Mutations in a minibinder against a secreted protein

The target was a secreted protein, or possibly one domain of it: MTMDEASMVGLMGRVTGAVGPGLVGEVIVRVRGGAEHFLAYPASAKDRIAPGTLVMVMEYLPPRTVYVSAAYDS

The starting binder was an 84-residue minibinder: DFEFYKKLLKKIFSDKFLQNQLRSMLEILKSKTKKSEIISSIDFLLDKLKNVSESNESKVLEKVKSDPIIRNILKGFYEFIKSQ

Modelled complex:
């Protein structure tokens, strides 16, 4: 059973591998009470998001890739 | 769990500091998306935070039942404030 976009979009997570142009980042997202790792790209192509930053999932590309945006300015 | 959201919303709607933190997070996220469903959910929350009242608190709690994006935002905000 794969997670659909409606259940993933809007979920919050934390960056564990730097996200940015030319990078394949990593985030941890809490899904159904558990923490799961996803490959992460910036939702805005020019964004750079450091590890530890709170992010929101803006798009989900199954099976394990998300596009994220920072929930606060750095 | 409905009781989780009920308790969280009561806490948010009674604490101006939390209201300001949530508003700030929502405005930042809104500026970073073009997806209309995310914008719609964010705008609903921002509207209910403009005039904090028991009526608007109840409207958000009711919306939680039908809007998974609002549920996700509130869970994420909870995790954010817990980590502070």
């Amino acid at each position: 059973m794969t997670m659909d976009e409606a259940s993933m979009v809007g979920l919050m997570g934390r960056v564990t591998g730097a996200v940015g142009p030319g990078l394949v980042g990593e985030v941890i997202v809490r899904v159904r009470g558990g923490a799961e790792h996803f490959l992460a790209y910036p939702a805005s192509a020019k964004d750079r998001i450091a590890p530890g930053t709170l992010v929101m999932v803006m798009e989900y590309l199954p099976p394990r890739t998300v596009y994220v945006s920072a929930a606060y300015d750095s | 769990d409905f009781e989780f959201y009920k308790k969280l919303l009561k806490k948010i709607f009674s604490d101006k500091f939390l209201q300001n933190q949530l508003r700030s997070m929502l405005e930042i996220l809104k500026s970073k998306t073009k997806k209309s469903e995310i914008i719609s959910s964010i705008d609903f929350l921002l509207d209910k935070l403009k005039n904090v009242s028991e009526s608007n608190e109840s409207k958000v709690l009711e919306k939680v039942k039908s809007d998974p994006i609002i549920r996700n935002i509130l869970k994420g905000f909870y995790e954010f404030i817990k980590s502070q």

The site centered on the target's strand residues G10, L11, M12, L54, M56 and M58, a largely nonpolar surface. It also included a short helix from E5 to M8, the loop residue V9 and the stretch from S69 to D73. The binder met it mainly with helices 2 and 5. All structures and binding outcomes described here were computed rather than measured. Each variant was built from and compared with the best design so far, called the reference.

Within the binder, V52→P and F80→V greatly increased predicted affinity. Loop position 52 had no steady contact either way, and V80 in helix 5 touched target L54 as phenylalanine had. Binder L29 gained target M58, and binder N72 added a hydrogen bond to the backbone of target A6. The benefit may have been indirect, through better seating of the helices. Both mutations entered the reference.

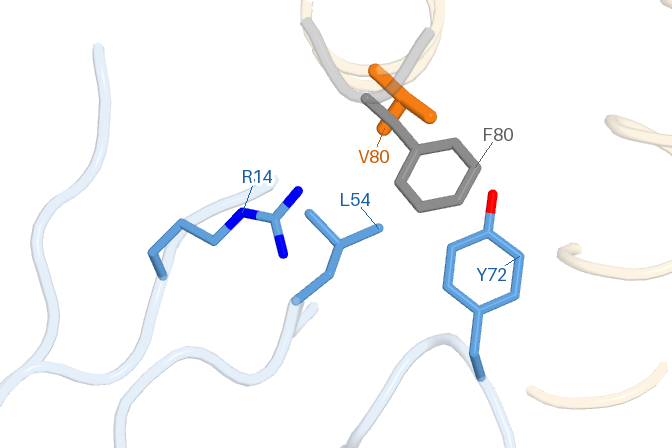
F80→V near target R14, L54 and Y72, with the old side chain gray, the new one orange and target residues blue. Dashes in these pictures mark polar contacts in a single prediction; the text goes by what most predictions agree on, which may be fewer bonds.

The affinity of the L29→I, I69→K variant was estimated to be far below the reference's. In helix 2, I29 kept target M56, M58 and A71 but lost S69. In helix 5, K69 kept target V9 but lost M1. Either the altered branching or a charge beside nonpolar residues could have been costly.

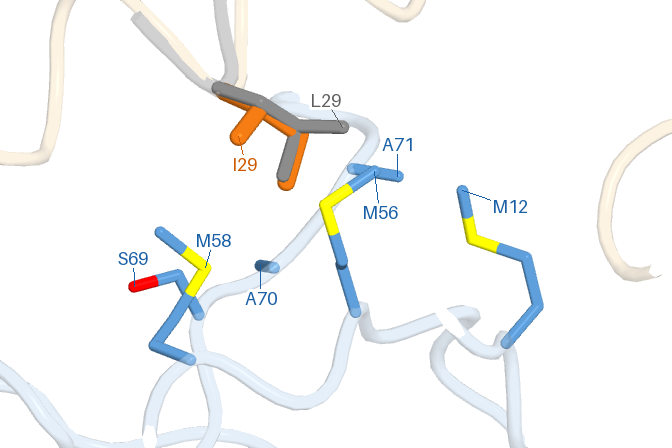
L29→I among target M56, M58, S69 and A71.

With P68→E and S83→N, engagement with the target was predicted to be impaired. E68 in helix 5 reached target S7 as well as A6, while position 83 still made no steady contact. Binder N72 lost its hydrogen bond to target A6, and binder E37 and I69 left target M1. These small shifts did not clearly explain the decline.

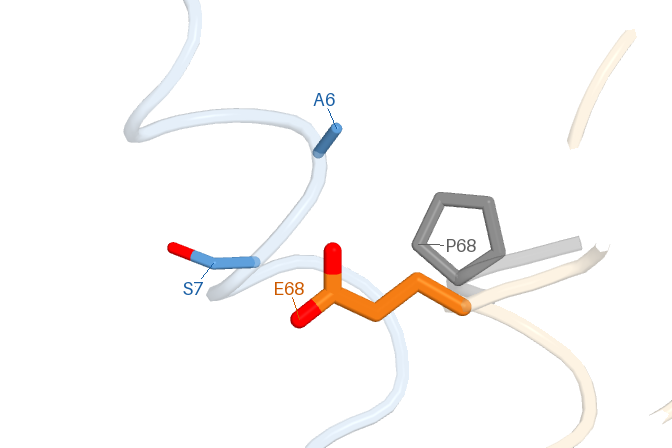
P68→E beside target A6 and S7.

M25→F, K32→S, T33→L and K75→W sharply weakened modelled binding. K32 in helix 2 had formed a salt bridge with target D73 and a hydrogen bond to the backbone of target A70, and the short serine made neither. F25 kept target M12 but lost A71 and Y72. New contacts from L33 to target M56 and W75 to target R30 apparently could not offset the looser hold on the target's A70 to D73 stretch.

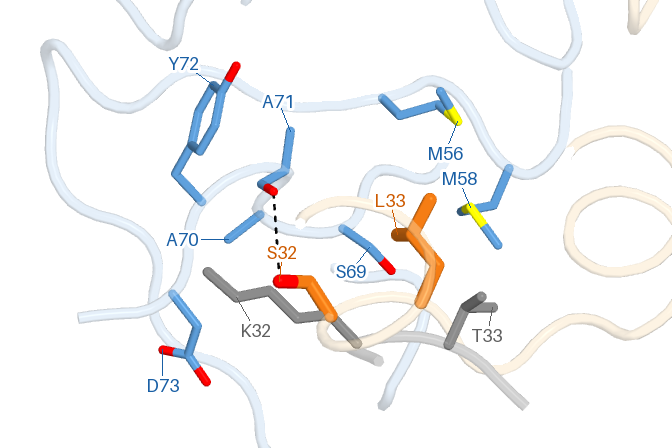
K32→S and T33→L near target M56, M58, A70 and D73, with the old binder laid onto the new pose.

The binder was next altered by P68→V and K75→V, and its predicted grip loosened. V68 only grazed target A6, where proline had rested, and V75 gave up a marginal contact with target L11. Valine's poor fit to helices may have mattered, since both positions lay in helix 5.

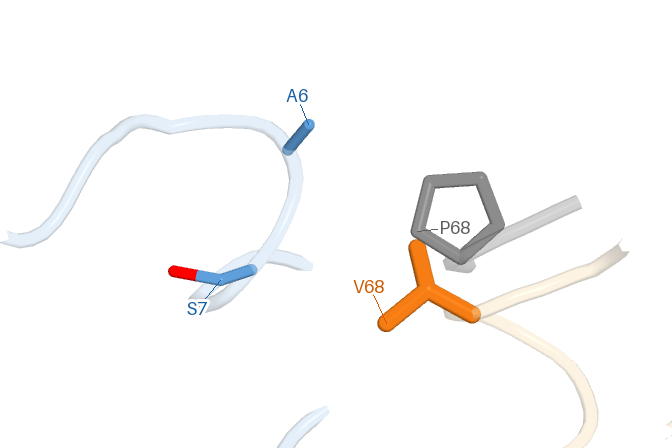
P68→V next to target A6 and S7.

For M25→I with N72→H, computed affinity stayed about level. I25 only brushed target M12, A71 and Y72, which methionine had covered. In helix 5, H72 lost the backbone hydrogen bond to target S7 but kept those to A6 and V9, and lay along S7 to L11. Histidine, also a hydrogen-bond donor and acceptor, seemed able to stand in for asparagine. Neither mutation was kept.

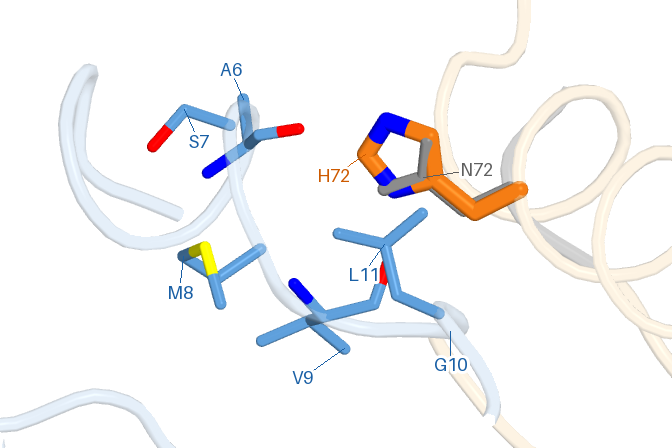
N72→H along target A6 to L11.

Together, I28→F, S41→R, I42→F and P68→E increased the binder's predicted affinity. F28 in helix 2 laid a larger surface against the same target residues, A71, Y72 and D73. F42 in helix 3 reached target M56 and M58, which isoleucine had not, and aromatic rings generally pair well with methionine. R41 had no steady contact, and E68 touched target S7 near the like-charged D4. Binder K32 traded its hydrogen bond to target A70 for contacts with S44 and D47. No mutation was isolated, and all four entered the reference.

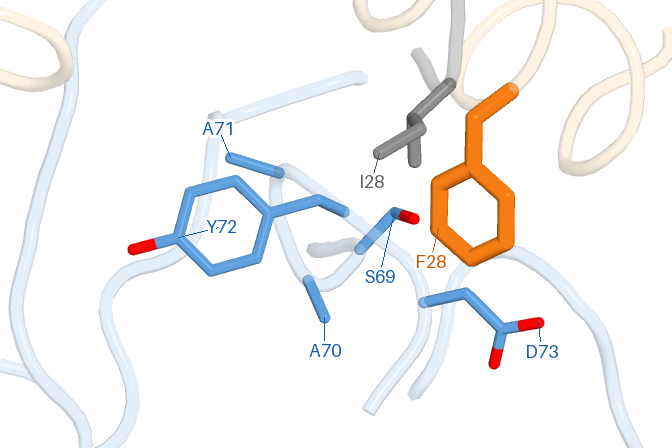
I28→F against target A71, Y72 and D73.

The I38→V, E68→A variant's affinity was estimated to be close to the reference's. V38 in helix 3 kept target V9 but no longer reached M58. A68 removed the charge near target D4 but lost contact with S7. Small gains and losses may have cancelled, and the reference stood.

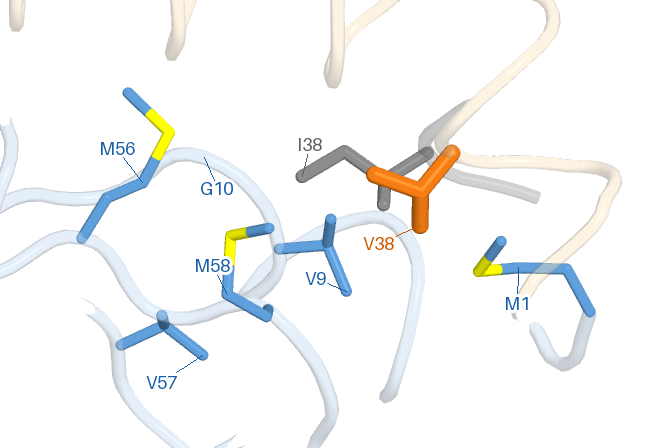
I38→V near target V9 and M58.

When the binder took on F28→D, E37→Q, E68→Q and N72→Y, its predicted engagement was severely impaired. D28 lost the ring's contacts with target A71, Y72 and D73. The binder's new tyrosine still lay against target G10 and L11 but lacked asparagine's backbone hydrogen bonds to target S7 and V9. Both losses were plausible causes. Q37 remained peripheral, and a hydrogen bond from Q68 to the backbone of target A6 did not rescue the variant.

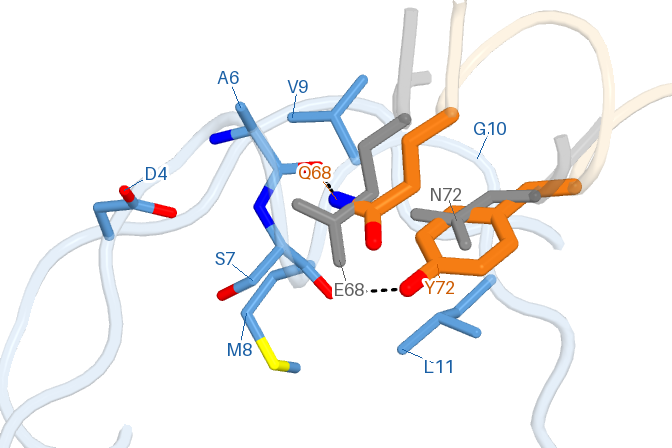
N72→Y and E68→Q near target A6, S7, V9, G10 and L11.

M25→Q and L29→V, both in helix 2, weakened computed binding. Q25 gained a hydrogen bond to target Y72, and V29 touched target M56, M58 and A71, but binder K32 came away from target S44 and D47. A polar residue and a smaller one probably covered this nonpolar patch less well.

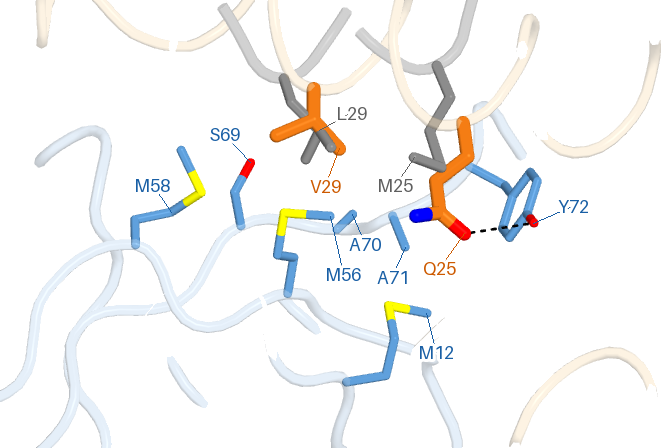
L29→V and M25→Q among target M56, M58, A71 and Y72.

The binder then received L29→F and V80→I. Its modelled grip became much looser. F29 spread over target M12, M56 and S69 to A71 but left M58, while I80 moved from target Y72 to M12 and L54. Binder K32 again lost target S44 and D47. The ring may have been too bulky for helix 2 to sit as before, despite touching more residues.

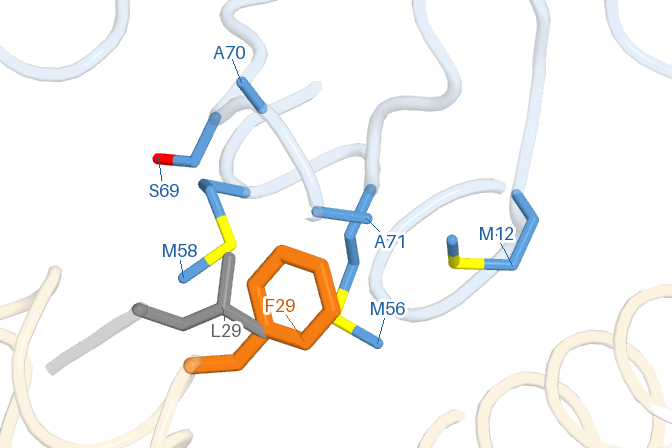
L29→F among target M12, M56, M58 and S69 to A71.

The combination of F42→I, E68→K, N72→G and E79→S greatly decreased predicted affinity. I42 lost target M56 and M58, and G72, having no side chain, lost the hydrogen bonds to target S7 and V9. The pose shifted, with K68 bonding to the backbone of target A6 and S79 to target R14. Removing anchors from both helix 3 and helix 5 may have let the binder slide.

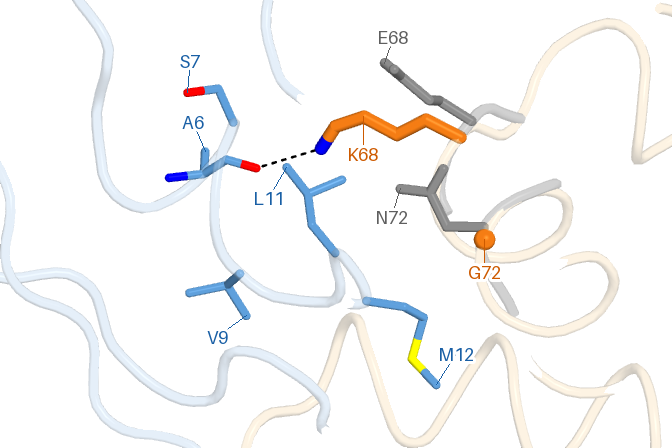
E68→K and N72→G near target A6, S7, V9 and L11, with the old binder laid onto the new pose.

The M25→Q, F42→D variant's affinity was estimated to be far lower than the reference's. Q25 only skimmed target M56 and A71, and D42 made no steady contact where the ring had met target M56 and M58. Binder K32 also left target S44 and D47. A short, charged side chain was probably a poor partner for the methionines.

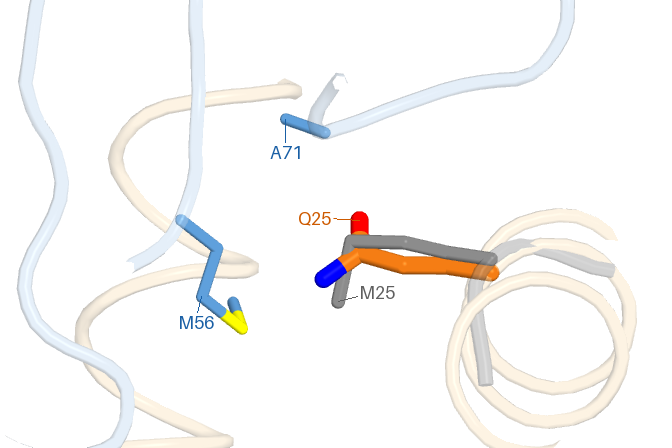
M25→Q beside target M56 and A71.

With K35→Y and N72→M, engagement was expected to be much poorer. Loop residue K35 had formed a salt bridge with target E59, whereas tyrosine leaned on target E5 and V9. M72 kept only target L11, and its side chain could not reproduce the hydrogen bonds to target S7 and V9. Nonpolar contact seemingly could not replace these polar pairings.

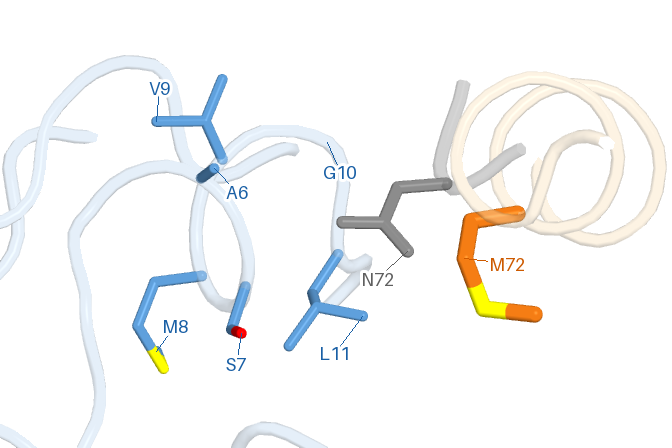
N72→M near target S7, V9, G10 and L11.

L29→H and E68→Q strongly weakened predicted binding. H29 kept target M56 and M58 and added A71 and a hydrogen bond to S69, while binder F28 lost target A71. Q68 rested on target A6 instead of S7. Burying a polar ring against methionines may have cost more than the hydrogen bond returned.

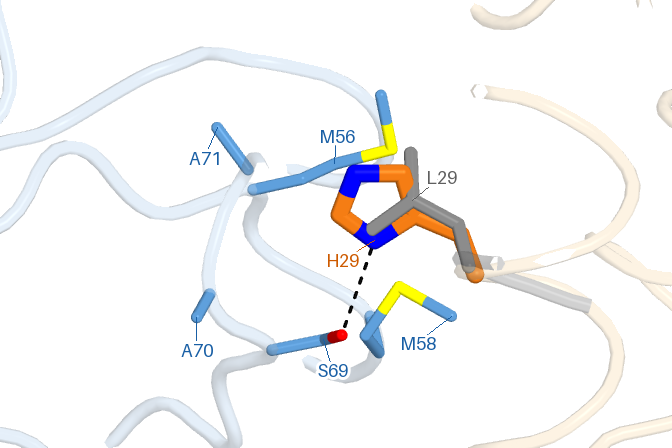
L29→H among target M56, M58, S69 and A71.

Helix 2 was altered by F28→V and K32→Y, and the binder's computed grip loosened greatly. The small V28 scarcely reached target Y72 and D73. Y32 stayed against target D47 and S69 but lost the salt bridge to D47 and the backbone hydrogen bond with S44. This edge of the site appeared to need bulk at binder position 28, a positive charge at 32, or both.

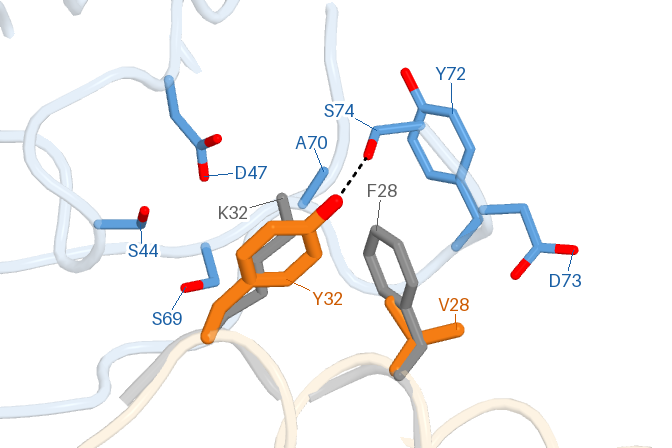
K32→Y and F28→V near target S44, D47, S69, Y72 and D73.

Within the binder, I38→V and E79→I increased predicted affinity. In helix 5, E79 had touched target M12, and isoleucine reached both M12 and L54, replacing a charge beside nonpolar residues. V38 again kept target V9 and lost M58, while binder F42 and I73 lost target M56. The better chemical match at 79 was a plausible explanation, although neither mutation was tested alone. Both entered the reference.

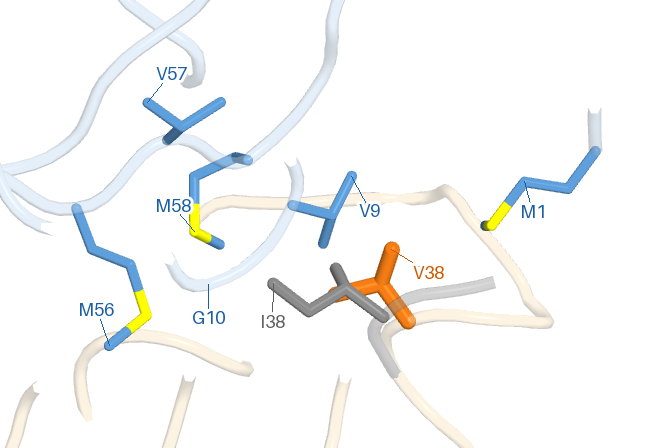
I38→V near target M1, V9, M56 and M58.

The K35→E, G76→Y variant's affinity was estimated to be far below the reference's. E35 put a negative charge beside target E59. In helix 5, where glycine had hardly touched target M12, Y76 contacted target M12, V55, M56 and A71 and bonded to the backbone of L54 and A71. However, binder Q21 and M25 lost target Y72, and binder F28 lost target A70. Charge repulsion, crowding of helix 2 by the tyrosine, or both could have been responsible.

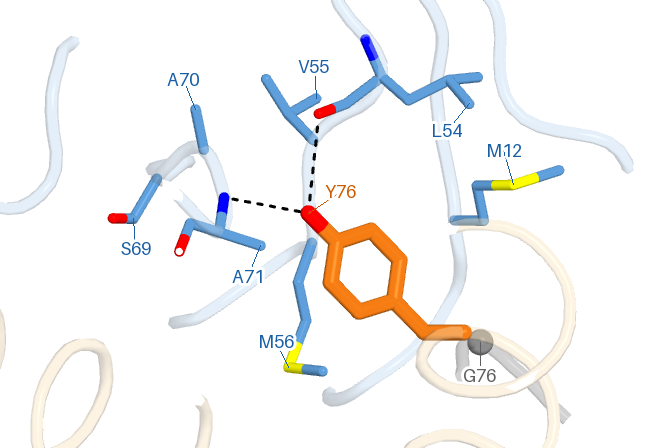
G76→Y among target M12, L54, V55, M56 and A71.

The best design overall carried I28→F, I38→V, S41→R, I42→F, V52→P, P68→E, E79→I and F80→V. It was predicted to bind far better than the start, with a confidently modelled interface, and its sequence was: DFEFYKKLLKKIFSDKFLQNQLRSMLEFLKSKTKKSEVISRFDFLLDKLKNPSESNESKVLEKVKSDEIIRNILKGFYIVIKSQ

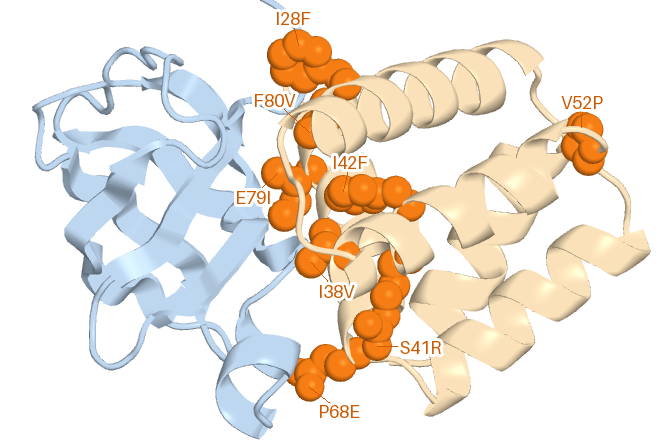
The final complex, with the target pale blue, the binder pale orange and side chains that differ from the start as orange spheres.

The predictions favored a binder that covered the target's nonpolar strands with well-fitted hydrophobic side chains, although mutations always came in groups and each preference remained an inference. That meant leucine at binder position 29 against target M56 and M58, phenylalanine at 42 against target M58, and isoleucine at 79 against target M12 and L54. Phenylalanine at 28 covered target A70 to D73, while nonpolar residues at 25, 38 and 69 suited target A71 and V9. Around this core, the predictions favored lysine at 32 near target D47, lysine at 35 near target E59, and asparagine or histidine at 72 to bond with the target backbone around V9. They disfavored variants with aspartate at 28 or 42, a differently shaped or polar residue at 29, or the loss of either lysine or of the hydrogen bonds at 72. Bulk at 76 was also suspect, and extra contacts alone were no guarantee of better predicted binding.